Designing a minibinder against sulfopyruvate decarboxylase

On the alpha subunit of sulfopyruvate decarboxylase from Methanococcus maripaludis, a loop and neighbouring helices form a hydrophobic patch rimmed with charges. An 86-residue minibinder covers it with a β-sheet.

Target: MNASEAVYKAILDSGVDFVTSVPCANLKTVLNYLNDDKDIQHIPVTREEEGIGVCTGAYLGGRKTALLMQNSGLGNSINAIGSLVKVYKIPILIIISHRGDLKEKISAQIPMGQWTKKLLETVEIPYFSPKTPDEAYKLIKDASELSINMEYPVAILLDALYWEHDK

Starting binder: DRERRAIAALAAYLRDEQDLELEEFVGPGVKGRDEDGNHRVILLAVARDRDGRRYLTHVIAILDRNDPEHRINYENAEFKKKLLPN

In silico complex, binder last:
Amino acid sequence: MNASEAVYKAILDSGVDFVTSVPCANLKTVLNYLNDDKDIQHIPVTREEEGIGVCTGAYLGGRKTALLMQNSGLGNSINAIGSLVKVYKIPILIIISHRGDLKEKISAQIPMGQWTKKLLETVEIPYFSPKTPDEAYKLIKDASELSINMEYPVAILLDALYWEHDK
Amino acid sequence: DRERRAIAALAAYLRDEQDLELEEFVGPGVKGRDEDGNHRVILLAVARDRDGRRYLTHVIAILDRNDPEHRINYENAEFKKKLLPN
């Protein structure tokens, strides 16, 4: 499986049937798969906090949900995400595409996305950073189940090196 | 390497404290920091009990940022499991 196939297949095989998204370049192929899938309701939104709100309503209506977004929107919504954890106990699988710096791609010692990880750590949202399509497939499936069991959001970070597995 | 050590330590914790045999390490994650600034790590794995039942397990424990060996401290670990279908 390539990078986008692994993400899509994991969403499908986890039983997620309701997805909100804020489109970005790295997610384009995944979102196209979701749009073509008749068993998954995909709702594009303009703001990440709106996606969280729509997923919350869908979960309360009996759906299993995910939000797909890029890391640039996380700063706009991190307090809303944290408030959902504290107030509503809402499971949501959050798949975050990290738009990588070419410098991070060239040098593994310069961590790109430390800002994103620090924000998630501050609000205590668990995150996993799979590096390969096989890792992503397993982690996304199990993170979706973890989110349900914890009654809590769980994030998957997919950086620029991950998306290089799209071929 | 760090992952190999983490897997061995998790296997020991599951065996000794939870009576489970580690079957598959799914991966490490991060769930915040403690009051001393150490990472709270979350360790996701599949494990078996004595009857062969499989569980998705997670352990939340402390990674001491000042430990040069990057060992995970299980002293006050949080543990949950959920039965998996066969």

The binder's first strand pairs its backbone with target Tyr127 through Val30, while the second and third lie over target Phe128 and Leu146. All structures and outcomes here are computed, not measured. Each mutant is made from, and compared with, the best design so far: the incumbent. Swaps are always in the binder, and residues numbered above 86 are the target's.

Mutant 1. Problem: Consider Glu24→Asp, Val26→Phe, Val30→Leu and Ile42→Met. In strand 1, Glu24 salt-bridges Lys138, Val26 touches Lys138, Leu139 and Asp142, and Val30 meets Glu121 and Tyr127. In strand 2, Ile42 covers Phe128 and Leu146. Do the swaps raise, lower or preserve predicted binding? Solution: They lower it, and no reliable pose emerges. Larger side chains may crowd the sheet, though no single swap can be blamed.

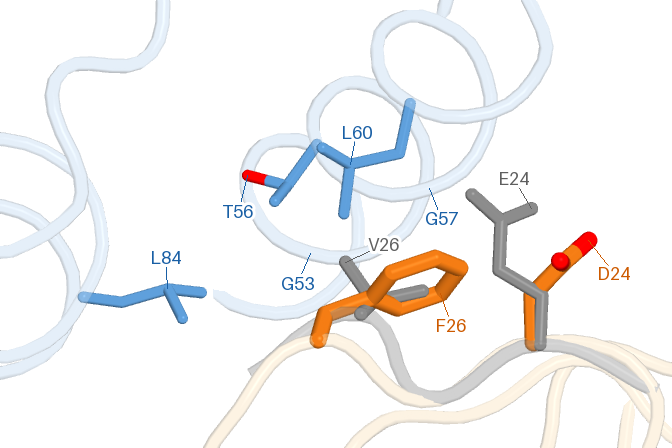
Val26→Phe and Glu24→Asp, with the old binder overlaid on the new pose, old side chains gray, new ones orange, and target Gly53, Thr56, Gly57, Leu60 and Leu84 blue. Throughout, dashed lines are the polar contacts of just the one model drawn; a bond that most other predictions lack is treated as absent in the text.

Mutant 2. Problem: Pro28, in strand 1, grazes Phe128. Is the binder worse after Pro28→Ile? Solution: No, it is predicted to bind far better and becomes the incumbent. Isoleucine also only grazes Phe128, and Lys82 loses a hydrogen bond to Asn149, so contacts don't explain the gain. Proline lacks a backbone NH and suits strands poorly, so removing it may steady the strand that pairs with the target.

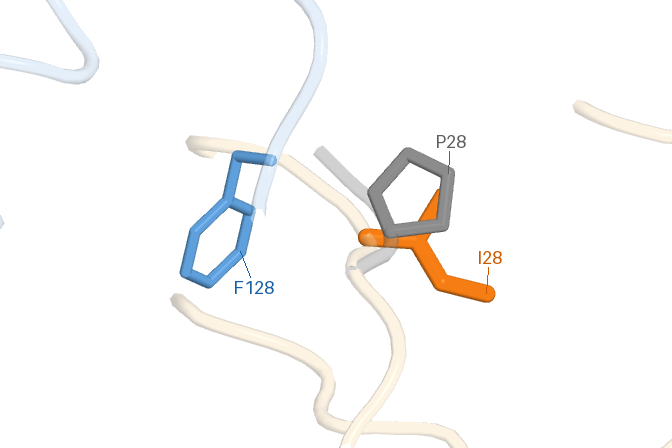
Pro28→Ile beside target Phe128.

Mutant 3. Problem: What do Val26→Ile, Lys31→Leu, Thr57→Ser and Tyr74→Glu do to target engagement? Val26 rests on Lys138 and Leu139, and Lys31, further along strand 1, on Pro126 and Met150. The other two make no lasting contact. Solution: Predicted engagement is far weaker. Without a dependable pose, the cause stays unclear.

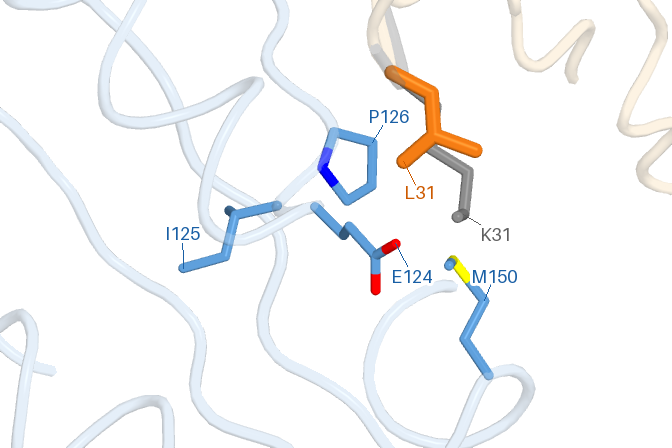
Lys31→Leu with target Glu124, Ile125, Pro126 and Met150.

Mutant 4. Problem: On a budget for improvements only, does Ile42→Val with His58→Ile, Glu78→Thr and Lys82→Tyr qualify? Ile42 now touches Pro126, Phe128, Leu146 and Met150, and His58 in strand 3 touches Leu146. In strand 4, Lys82 meets Asn149 and Glu78 has no steady partner. Solution: It doesn't; predicted binding falls sharply, and the binder's placement becomes uncertain. Altering two residues over Leu146 may loosen the hydrophobic centre.

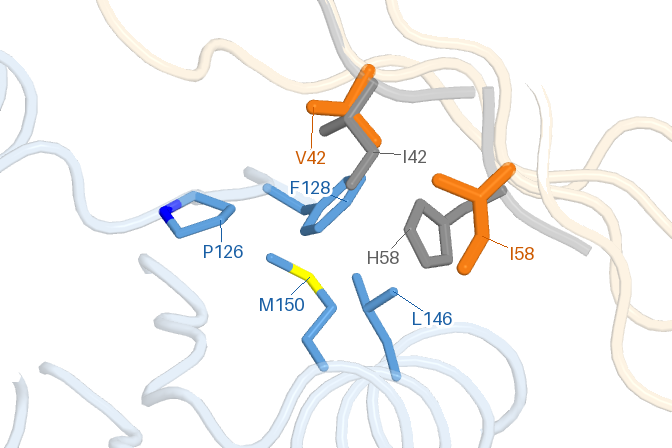
Ile42→Val and His58→Ile with target Pro126, Phe128, Leu146 and Met150.

Mutant 5. Problem: Are Val26→Ser, Lys31→Trp, Ile42→Val and Glu78→Val together harmful or helpful? Val26 sits against Lys138 and Leu139, Lys31 against Pro126 and Met150, and Ile42 on the central patch, while Glu78 is free of the target. Solution: Neither; the prediction is roughly neutral, and the incumbent stays. Ser26 hydrogen-bonds to Asp142. Trp31 keeps lysine's partners, adds Tyr152 and bonds to the Glu124 backbone, but Val42 holds only Phe128. Gains and losses may cancel.

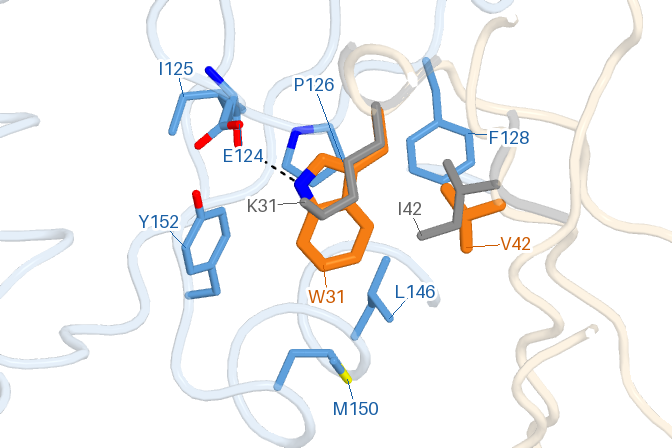
Lys31→Trp and Ile42→Val with target Glu124, Pro126, Phe128, Leu146, Met150 and Tyr152.

Mutant 6. Problem: Consider Val26→Leu, Gly29→Ala and Ile42→Val. Val26 contacts Lys138 and Leu139, Gly29 skims Tyr127 and Phe128, and Ile42 covers the centre. Does predicted binding rise, fall or hold? Solution: It falls steeply, leaving no trustworthy pose. A methyl group at position 29 might obstruct strand pairing, but the other swaps could also be responsible.

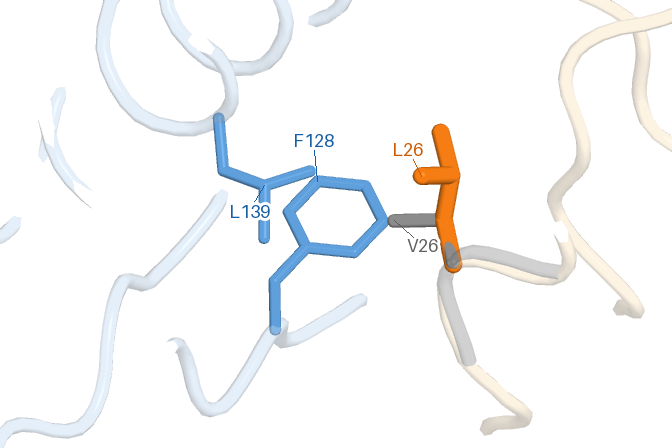
Val26→Leu with target Phe128 and Leu139, the old binder overlaid on the new pose.

Mutant 7. Problem: Ile42 spans Pro126, Phe128, Leu146 and Met150. Is the binder worse after Ile42→Val alone? Solution: Yes, predicted binding is probably worse. Valine keeps only Phe128, while Val26 loses Lys138 and Leu139, and Leu44 loses Phe128. Isoleucine's extra carbon seems to help seat the surrounding sheet.

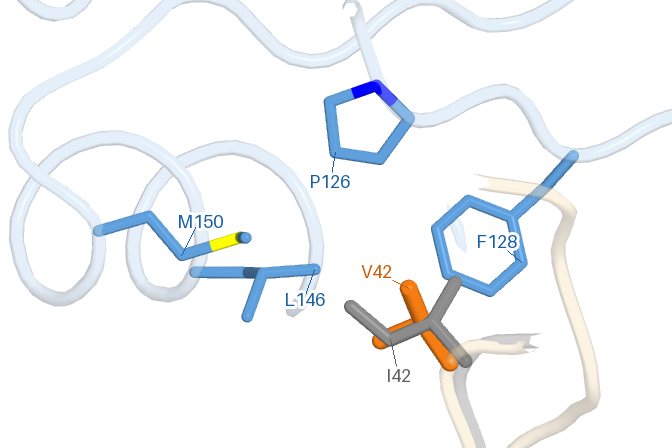
Ile42→Val with target Pro126, Phe128, Leu146 and Met150.

Mutant 8. Problem: What happens to engagement with Gly29→Met, Val30→Phe, Arg33→Glu and Leu56→Asn? Gly29 and Val30 lie along Tyr127, Arg33 salt-bridges Glu121, and Leu56 in strand 3 leans on Asp142 and Glu145. Solution: It is expected to be much weaker, with no convincing pose. Bulk on the pairing strand and a negative charge facing Glu121 are both plausible causes.

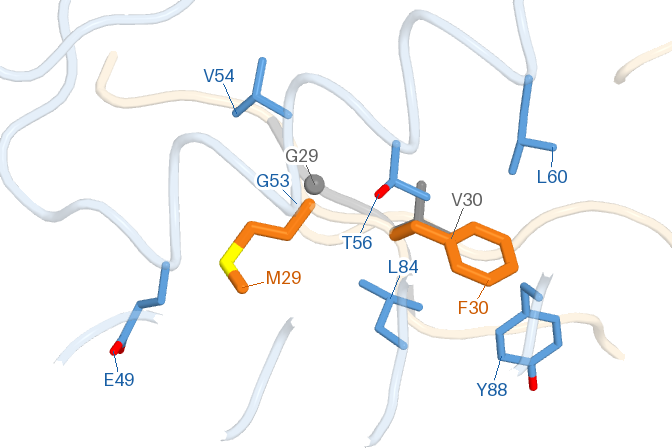
Val30→Phe and Gly29→Met with target Glu49, Gly53, Val54, Leu60 and Tyr88, the old binder overlaid on the new pose.

Mutant 9. Problem: If only improvements make the budget, does Arg2→Glu with Val26→Thr, His39→Gln and Lys81→Arg qualify? Val26 touches Lys138 and Leu139, His39 in strand 2 hydrogen-bonds to Glu121, and the others lack steady contacts. Solution: It qualifies; predicted binding goes up, and all four swaps enter the incumbent. Threonine, shaped like valine, keeps that packing and adds contact with Asp142, including a hydrogen bond. Gln39 only brushes Glu121. Thr26 is the likeliest contributor, though it is not tested alone.

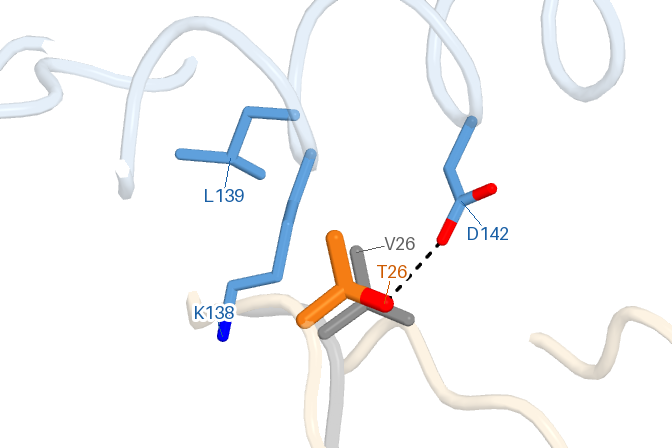
Val26→Thr with target Lys138, Leu139 and Asp142.

Mutant 10. Problem: Do Ile60→Ser, Asn73→Asp, Tyr74→Glu and Asn76→Glu harm or help the complex? Ile60, in strand 3, just reaches Met150, and the rest are loop residues without stable target contacts. Solution: They are predicted to be very harmful. None of the new residues holds the target. Lys31 loses Pro126 and Met150, and Thr26 its packing against Asp142, although Lys80 and Lys82 gain contacts. The added acids may repel this acidic surface, or the swaps may unsettle the binder's fold.

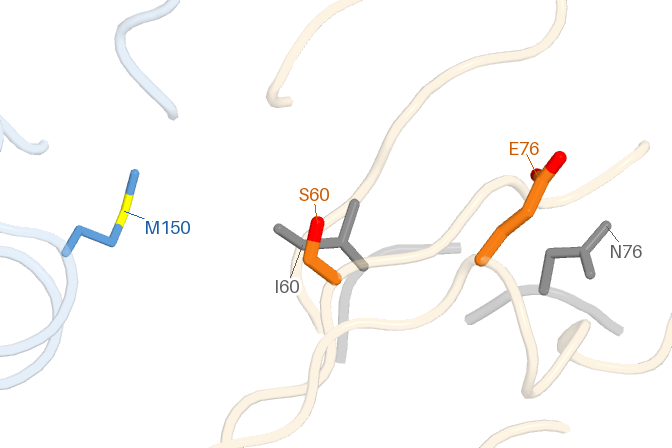
Ile60→Ser and Asn76→Glu with target Met150.

Mutant 11. Problem: Consider Gly32→Asn, at a strand 1 position that scarcely meets Glu121. Does it raise, lower or preserve predicted binding? Solution: It preserves it, and the swap is dropped. Asn32 lies against Glu121 and hydrogen-bonds to Glu124, but neighbouring Lys31 leaves Pro126 and Met150, perhaps an even trade.

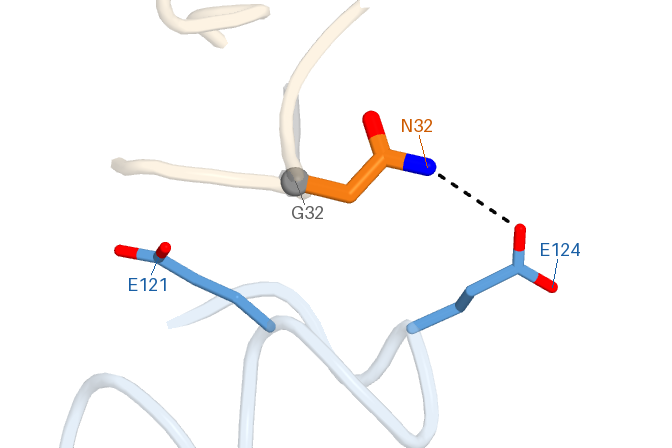
Gly32→Asn with target Glu121 and Glu124.

Mutant 12. Problem: Glu24 forms a salt bridge with Lys138. Is the binder worse after Glu24→Phe? Solution: No, modelled binding is about the same, and the incumbent stays. Phe24 merely brushes Asp142, while Gln39 gains a hydrogen bond to Glu121. The bridge appears dispensable, as salt bridges exposed to water often are.

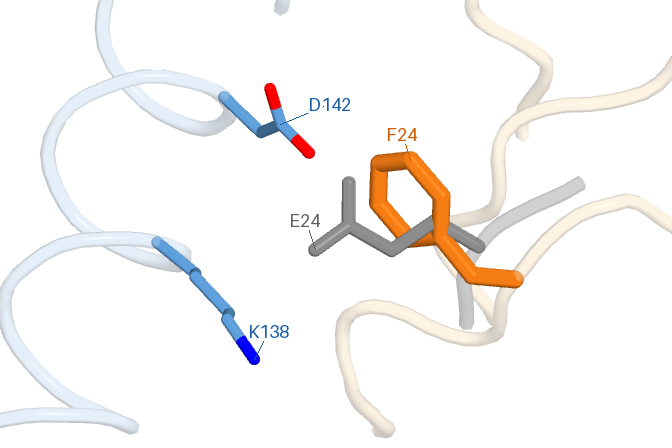
Glu24→Phe with target Lys138 and Asp142.

Mutant 13. Problem: Lys31 lies across Pro126 and Met150. What does Lys31→Val mean for engagement? Solution: Probably no change in computed engagement, so lysine stays. Valine keeps Pro126 but misses Met150, suggesting that lysine's charge and reach add little here.

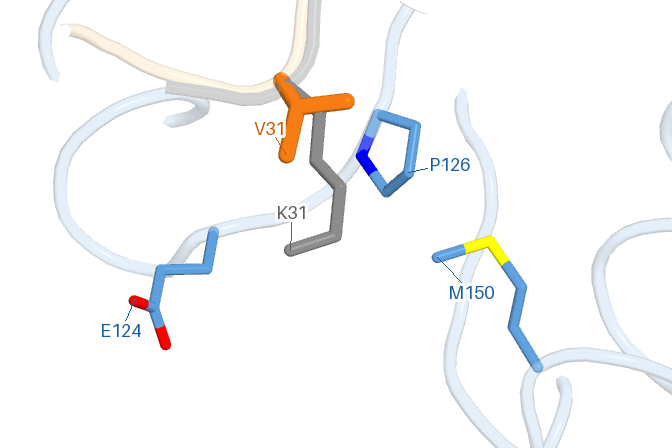
Lys31→Val with target Glu124, Pro126 and Met150.

Mutant 14. Problem: Do Leu56→Lys, His58→Trp and Lys82→Tyr earn a place in an improvements-only budget? Leu56 touches Asp142 and Glu145, His58 touches Leu146, and Lys82 hydrogen-bonds to Asn149. Solution: They don't; predicted binding is flat. Lys56 salt-bridges Asp142, Trp58 covers Leu146 and Met150, and Tyr82 bonds to Glu145 and Asn149. However, Thr26 loses its packing against Lys138, Leu139 and Asp142, which may offset those gains.

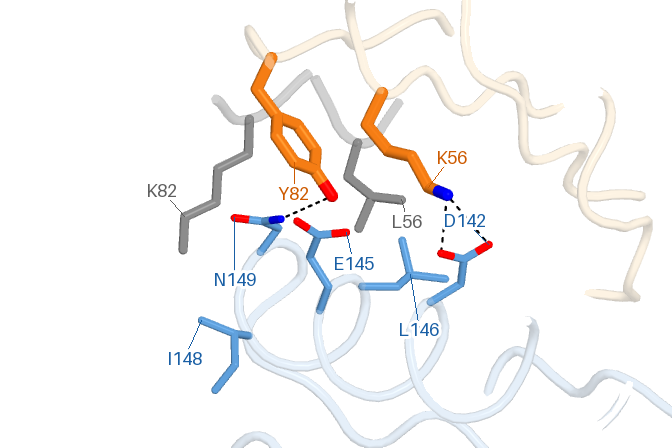
Lys82→Tyr and Leu56→Lys with target Asp142, Glu145, Leu146, Ile148 and Asn149.

Mutant 15. Problem: Are Glu2→Arg, Lys31→Trp and Glu69→Asn harmful or helpful? Lys31 rests on Pro126 and Met150, while helical Glu2 and loop residue Glu69 have no regular target partner. Solution: They are predicted to help, making this the incumbent. Trp31 spreads over Glu124, Pro126, Met150 and Tyr152 and hydrogen-bonds to the Glu124 backbone, and His58 gains Met150. The other swaps still lack steady contacts, so the broad indole ring and its NH are the likely, though unisolated, cause. In mutant 5, Val42 may have masked the same benefit.

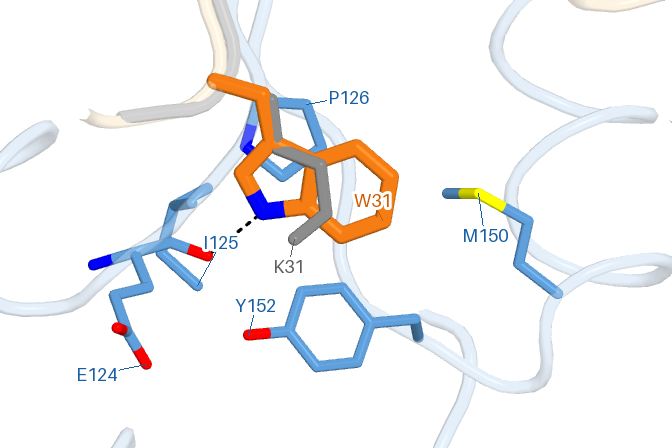
Lys31→Trp with target Glu124, Ile125, Pro126, Met150 and Tyr152.

Mutant 15 is the best overall, with a confidently modelled interface and far better predicted binding than the start. It carries Val26→Thr, Pro28→Ile, Lys31→Trp, His39→Gln, Glu69→Asn and Lys81→Arg, with position 2 back to arginine.

Final binder: DRERRAIAALAAYLRDEQDLELEEFTGIGVWGRDEDGNQRVILLAVARDRDGRRYLTHVIAILDRNDPNHRINYENAEFKRKLLPN

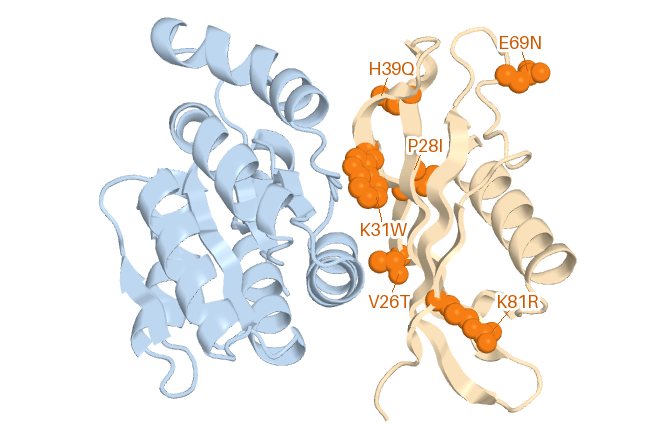
The final complex, with the target pale blue, the binder pale orange and side chains that differ from the start as orange spheres.

Against this target, the predictions favor a strand paired with Tyr127 through binder Val30, with isoleucine rather than proline at 28. On either side, they appear to favor a small, branched hydrogen-bonder at 26, facing Asp142, and tryptophan at 31, over Pro126, Met150 and Tyr152. Binder Ile42, Leu44 and His58 cover the hydrophobic centre around Phe128 and Leu146, where shortening Ile42 is probably costly.

At the rim, binder Arg33 pairs with Glu121, while positions 24, 32, 56 and 82 accept some swaps without predicted gain. The predictions argue against larger hydrophobics at 26, added bulk at 29 and 30, and an acidic loop combined with serine at 60, although each warning comes from mutants with several swaps.